Scientist: A glutamate on one of this target's helices sits where the nanobody's CDR1 and CDR3 meet. The target is a plasmid stabilization system protein from Myxococcaceae, or possibly one domain of it.

Target: MSPVHLHPDALQEAQTTVEWYEDKREGLGIEFLAELRRSVEAISANPRVAPLWPGAQAKAAGIHRFHMERFPFVLPYVVVGEQVTLLAIAHERRRPMYWQRRALAASHH

Starting nanobody: QVQLQESGGGLVQPGGSLRLSCAASGSNSYFSVVGWYRQDPGKGRELVALINRGGDTLYAGSVKGRFTISRDNAKNTVYLEMSSLKPEDTAVYYCNAIYNSRRGGAQHFWGQGTQVTVSS

The predicted pose of the binder on its target:
Amino acid sequence: MSPVHLHPDALQEAQTTVEWYEDKREGLGIEFLAELRRSVEAISANPRVAPLWPGAQAKAAGIHRFHMERFPFVLPYVVVGEQVTLLAIAHERRRPMYWQRRALAASHH
Amino acid sequence: QVQLQESGGGLVQPGGSLRLSCAASGSNSYFSVVGWYRQDPGKGRELVALINRGGDTLYAGSVKGRFTISRDNAKNTVYLEMSSLKPEDTAVYYCNAIYNSRRGGAQHFWGQGTQVTVSS
Repeated sequence: MSPVHLHPDALQEAQTTVEWYEDKREGLGIEFLAELRRSVEAISANPRVAPLWPGAQAKAAGIHRFHMERFPFVLPYVVVGEQVTLLAIAHERRRPMYWQRRALAASHH
Repeated sequence: QVQLQESGGGLVQPGGSLRLSCAASGSNSYFSVVGWYRQDPGKGRELVALINRGGDTLYAGSVKGRFTISRDNAKNTVYLEMSSLKPEDTAVYYCNAIYNSRRGGAQHFWGQGTQVTVSS
């Protein structure tokens, strides 16, 4: 399995999303974090299976996308060597690729 | 009312280990999620680890493999076990808990912090 490192902004997005769901219904944020953890495990097990993010620049940067099943979030990530960096926990309604500059930082790692 | 108290900080040499504790007291309530943050003077707080009531965890890339978050429901306490400590881990460490009550909905609370210093 490839280790998955969360970009600091992605980890903060996870916490913010958990807080938002907990405000909606007790326990919903627990369910969100559980599925997020399973998604990270799925990415770790097969990091190159998920499709690349569409668009020439995103494909050239090697950005993959993983859709969460129950929650309306997509997980953009890059693979550099043996390390996977999760760039964002992006709600599907957010501006596309608002996280794009995070990929540059991850590549420079 | 929920109160959080961090403990376990201290001075340690590079490569050393520490175990931080975040103990909750107050009303009968459950943490949904607890996070450990750290902060250098004059900078914003950085989230380093999360754990939910079910035991699912996530870590910042800067600490993954070196830090372990865990919880003890019987003691209502969350731990951060830090190993292979580096000077850049020097910070005040805070816990933050998302707390749900039967009447108040979701709220979050901060502890007062515990200092970790990694230095020769």

Numbering sequentially along each chain, without an antibody scheme, how do they fit together?

Colleague: The structures are models, so every effect on binding is a prediction. That glutamate, target E22, hydrogen-bonds to binder S32 and N100. CDR3 lies along the acidic stretch around it, CDR2 covers the target's hydrophobic L11, I30 and L33, and the framework reaches a target strand. Each step mutates the template, meaning the best design so far, and is compared with it.

Scientist: What happens with L50F and H108R?

Colleague: The pair is predicted to impair binding sharply. In CDR2, L50 rests against target L11 and Q15, while H108 in CDR3 hydrogen-bonds to target E19. The variant cannot be placed reliably, and this step doesn't separate the mutations.

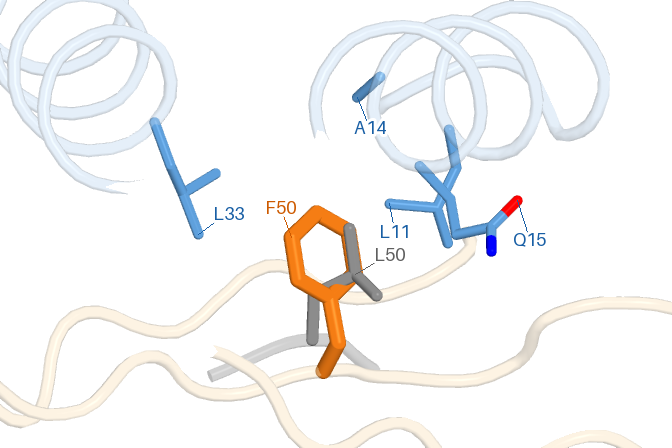
L50F near target L11, A14, Q15 and L33, with the old side chain gray, the new one orange and target residues blue. These views use one predicted model apiece and draw its polar contacts as dashes; only those that persist from model to model count as bonds in the text.

Scientist: And N100L, in CDR3?

Colleague: It is predicted to impair binding severely. N100 hydrogen-bonds to target E22 and touches E26. The new arrangement is uncertain, but leucine's side chain cannot hydrogen-bond and probably suits these acidic neighbors poorly.

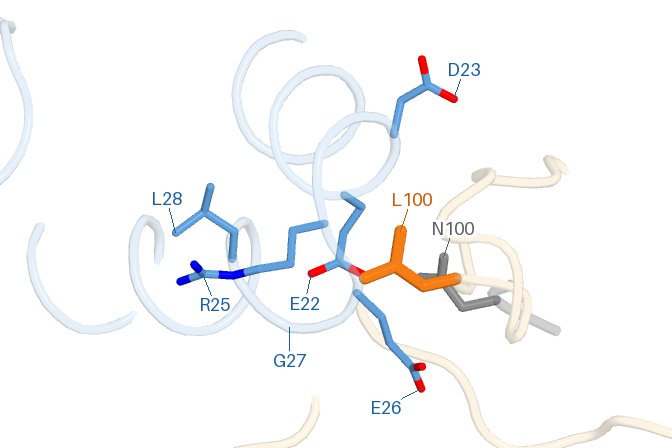
N100L laid onto the template's pose, near target E22, D23 and E26.

Scientist: What about N52I with G54N, both in CDR2?

Colleague: Together they are predicted to impair binding. I52 still meets target I30 and L33 but lacks asparagine's hydrogen bond to the I30 backbone. N54 merely grazes I30, where glycine makes no steady contact. The lost bond may matter, though either mutation could be responsible.

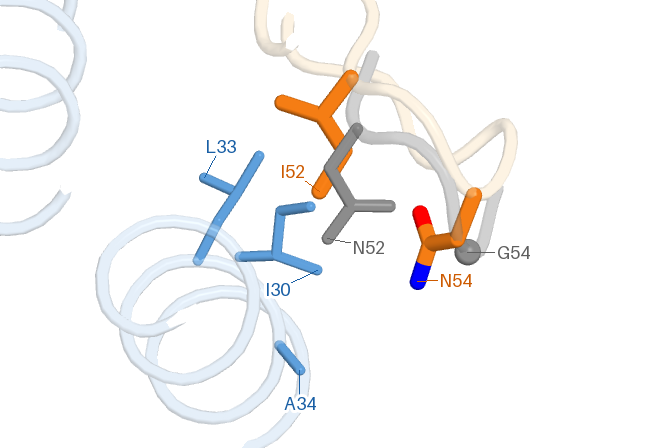
N52I and G54N beside target I30, L33 and A34.

Scientist: Suppose L50F comes with T57A.

Colleague: That combination is also predicted to impair binding. F50 adds target A14 and L33 to leucine's contacts, and CDR2 position 57 only brushes target R37 before and after. Elsewhere, binder N100 loses its hydrogen bond to target E22, which may offset the broader packing.

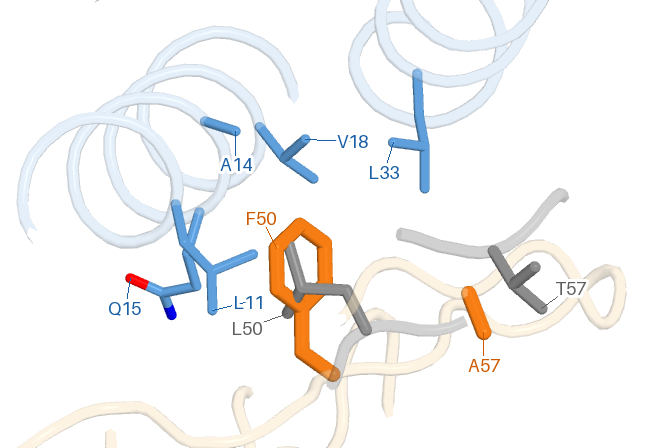
L50F and T57A, with target L11, A14, Q15, V18 and L33.

Scientist: What does L50F do alone?

Colleague: It is predicted to impair binding greatly, and no dependable pose emerges to replace leucine's contacts with target L11 and Q15. The ring fares less badly alongside T57A, so its effect seems to depend on the surrounding residues.

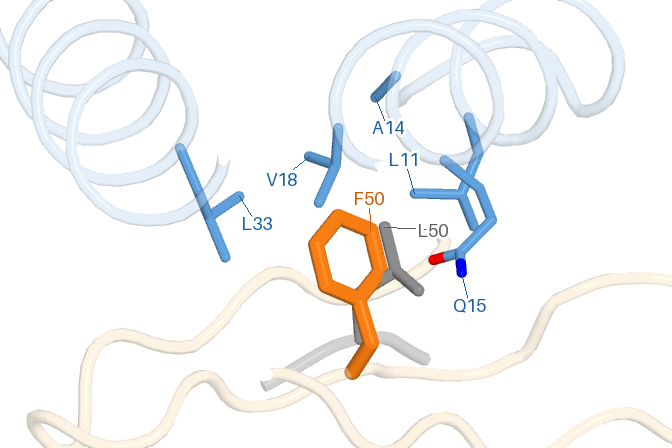
L50F among target L11, A14, Q15, V18 and L33.

Scientist: How do Y59L and N100K fare?

Colleague: They are predicted to impair binding. Y59, in CDR2, skims target L6 and L11, and N100 bonds to target E22. Lysine might seem suited to that acidic patch, but the variant's placement is too uncertain to show a salt bridge.

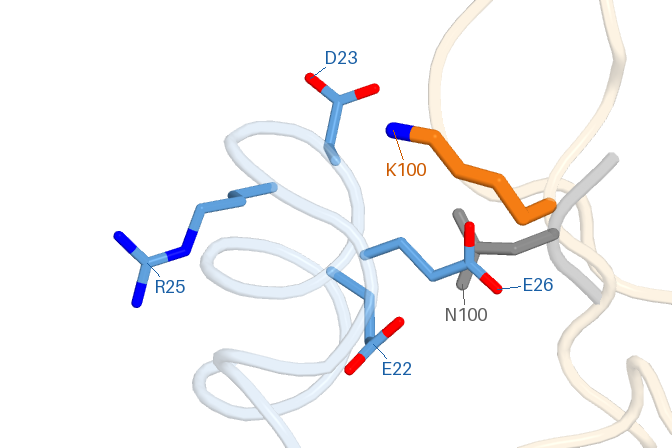
N100K near target E22, D23, R25 and E26.

Scientist: And S32I with A106L?

Colleague: These are predicted to impair binding too. In CDR1, I32 stays against target E22 and I30 but lacks serine's hydrogen bond to E22. In CDR3, position 106 shifts from target E22 and D23 to E19 and E22. Binder N52 also loses its backbone partner, so the added bulk may unsettle neighboring contacts.

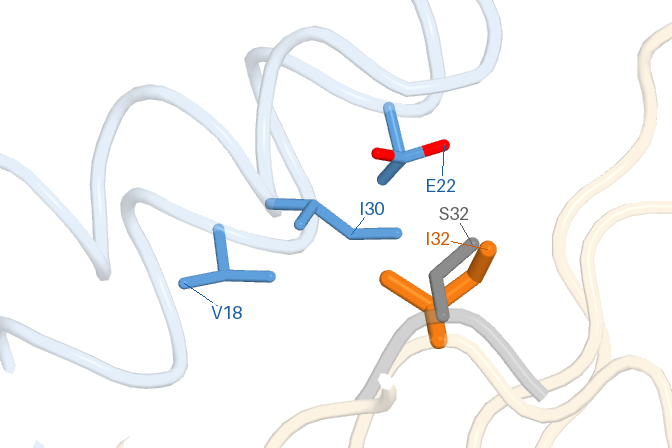
S32I beside target V18, E22 and I30.

Scientist: What about S32W with N52P?

Colleague: This step is predicted to impair binding heavily. It removes the side chains that hydrogen-bond to target E22 and the I30 backbone, and leaves no trustworthy pose. Tryptophan could crowd the interface, or proline could distort CDR2.

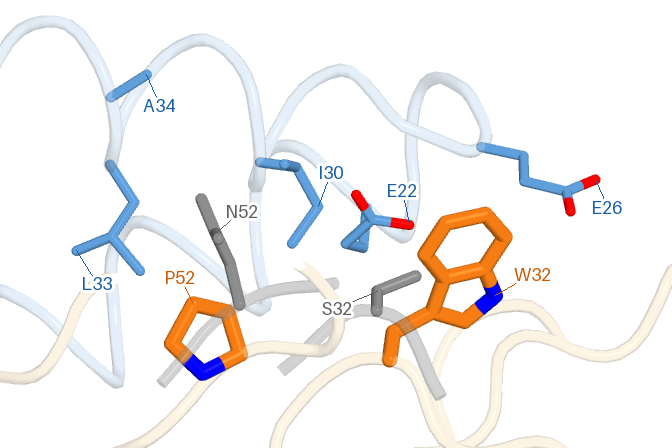
S32W and N52P near target E22, E26, I30, L33 and A34.

Scientist: And S32F with I98R?

Colleague: Again, the pair is predicted to impair binding substantially. S32 bonds to target E22, and I98 in CDR3 lies against target E19 and E22. Arginine offers a complementary charge, but the complex is unresolved. Position 32 may prefer something small, although each larger residue there comes with another mutation.

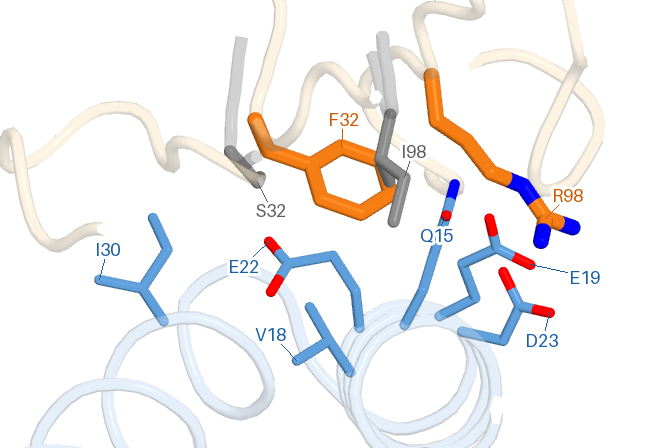
S32F and I98R near target V18, E19, E22 and I30.

Scientist: What does T57A do by itself?

Colleague: It is predicted to improve binding greatly, and it enters the template. Threonine and alanine both make only glancing contact with target R37, so the contacts don't explain the gain. Perhaps removing a branched side chain lets CDR2 settle better.

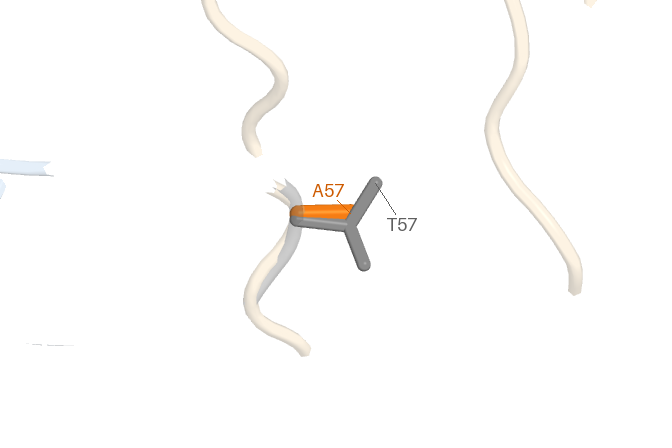
T57A, with no target residue close enough to be drawn.

Scientist: On that template, what about L50E and N100Y?

Colleague: They are predicted to impair binding severely. Here L50 contacts target L11, A14 and Q15, and N100 bonds to the backbone of target E22. No reliable pose results. Burying a charge in that largely nonpolar patch could be costly, but tyrosine may contribute too.

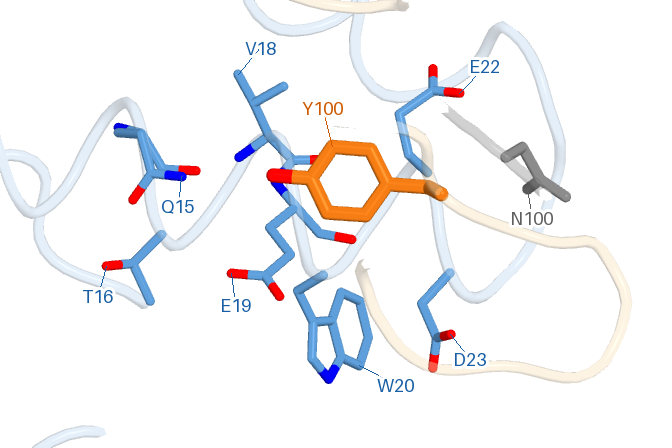
N100Y laid onto the template's pose, near target E19, E22 and D23.

Scientist: And A106L together with H108R?

Colleague: This pair is predicted to improve binding, and both are carried forward. L106 stays against target E22 and D23, though without alanine's backbone hydrogen bond to D23. R108 replaces histidine's hydrogen bond to target E19 with a salt bridge. Arginine's dependable positive charge is a plausible benefit, but neither mutation is isolated.

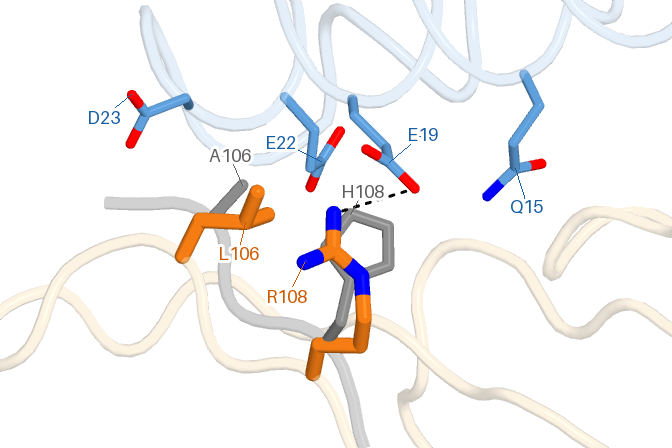
A106L and H108R beside target Q15, E19, E22 and D23.

Scientist: What comes of L50G with Y59P?

Colleague: They are predicted to impair binding sharply. Glycine removes the side chain now touching target L11 and L33, and proline replaces a tyrosine that skims target L6 and L11. With the pose uncertain, a cavity or a strained backbone are only possibilities.

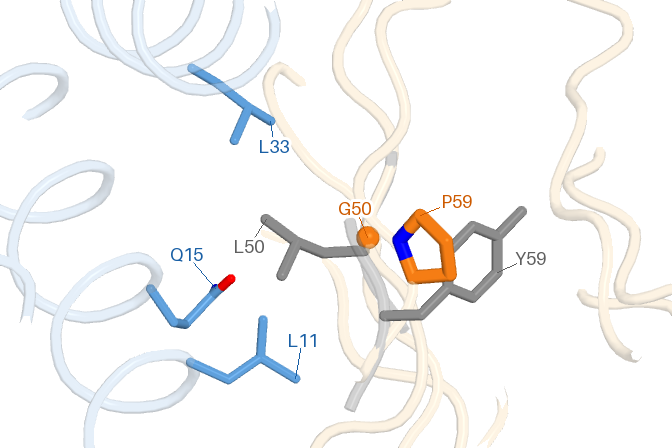
L50G and Y59P near target L11, Q15 and L33.

Scientist: And D56T, in CDR2?

Colleague: On its own, it is predicted to impair binding greatly. D56 touches target A34 and forms a salt bridge with R37. Threonine contacts target L33 and R37 but has no charge, and binder N52 loses its hydrogen bond to the target I30 backbone. The salt bridge probably anchors this loop.

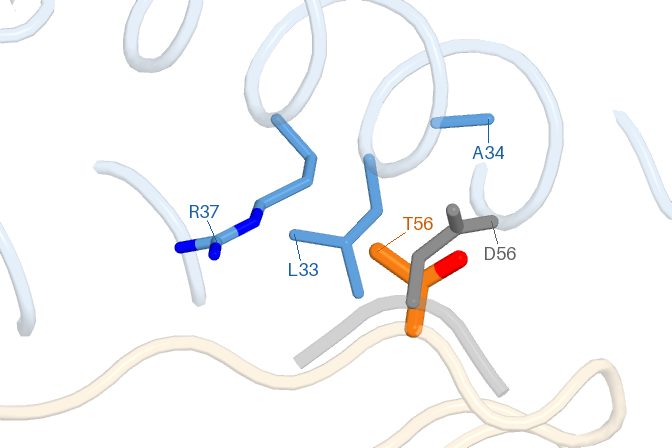
D56T beside target L33, A34 and R37.

Scientist: What about L50F with L106A, which restores the alanine?

Colleague: This step is predicted to improve binding, and both join the template. Where leucine meets target L11 and L33, F50 also covers A14, Q15 and V18. A106 gives up leucine's packing against target E22 and D23, only brushing D23. Framework Y37 gains a hydrogen bond to target Q15, while binder S32 and N52 lose theirs. The ring may fill the patch better with A57 and R108 both present, though the reversion could share the credit.

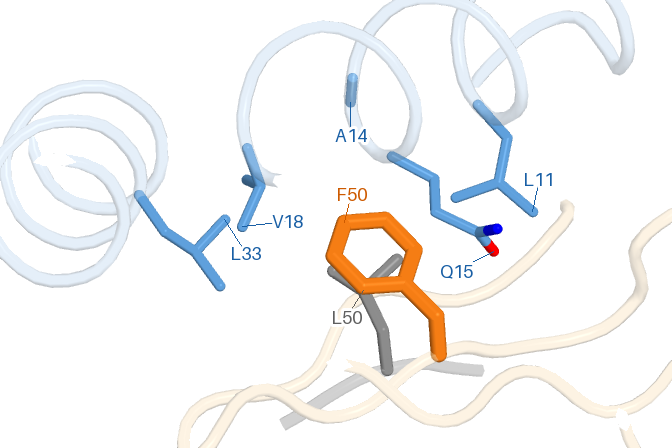
L50F against target L11, A14, Q15, V18 and L33.

Scientist: How does A57R fare?

Colleague: It is predicted to impair binding severely. The backbone of A57 now hydrogen-bonds to target R37, and the variant has no convincing placement. A long, positive side chain might crowd or repel that arginine.

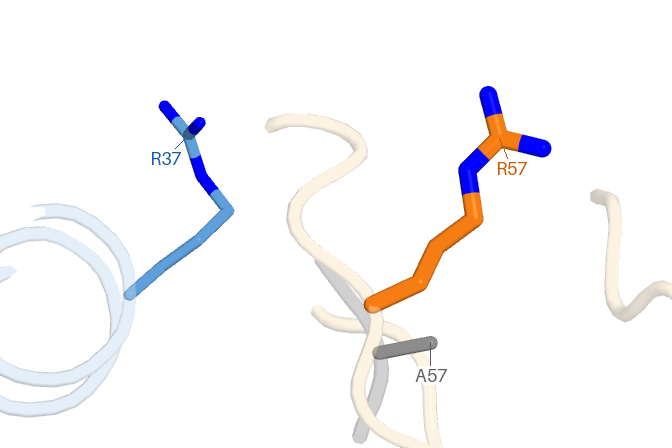
A57R near target R37.

Scientist: And N100Y alone?

Colleague: That mutation is predicted to impair binding. N100 now only grazes target E22 and D23. Tyrosine presses against both and hydrogen-bonds to the target E19 backbone, but binder V33 loses target V18. The added contacts may come at the cost of fit elsewhere.

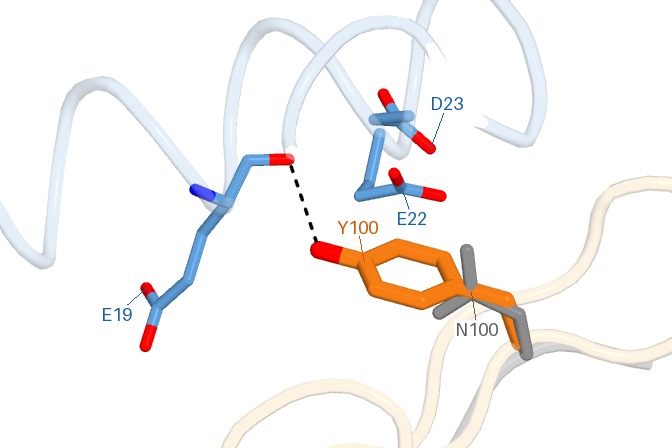
N100Y beside target E19, E22 and D23.

Scientist: Which design comes out best overall?

Colleague: The template carrying L50F, T57A and H108R. It is predicted to bind far better than the starting nanobody, with a confidently modeled interface.

Final nanobody: QVQLQESGGGLVQPGGSLRLSCAASGSNSYFSVVGWYRQDPGKGRELVAFINRGGDALYAGSVKGRFTISRDNAKNTVYLEMSSLKPEDTAVYYCNAIYNSRRGGAQRFWGQGTQVTVSS

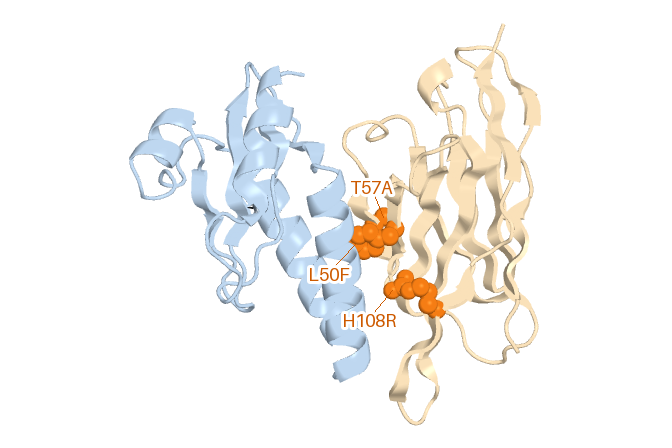
The final complex, with the target pale blue, the binder pale orange and side chains that differ from the start as orange spheres.

Scientist: So what does this target want from a binder?

Colleague: The predictions favor a hydrophobic center with complementary charges around it. Binder position 50 covers the patch around target L11 and L33, with leucine or, in the right background, phenylalanine, flanked by binder L47 and L58. An acidic D56 pairs with target R37, next to a small alanine at 57. On the acidic side, binder R108 pairs with target E19, and binder R53 with target E22 and E26. In the framework, Y37 bonds to target Q12 and Q15, while G61 and K64 hold the target strand, although none of these is varied.

The predictions argue against removing the charge at binder position 56, putting arginine at 57, or replacing N100 with leucine or tyrosine. Less certainly, because those mutations come in pairs, they disfavor bulk at 32, replacing N52, glycine or glutamate at 50, and proline in CDR2.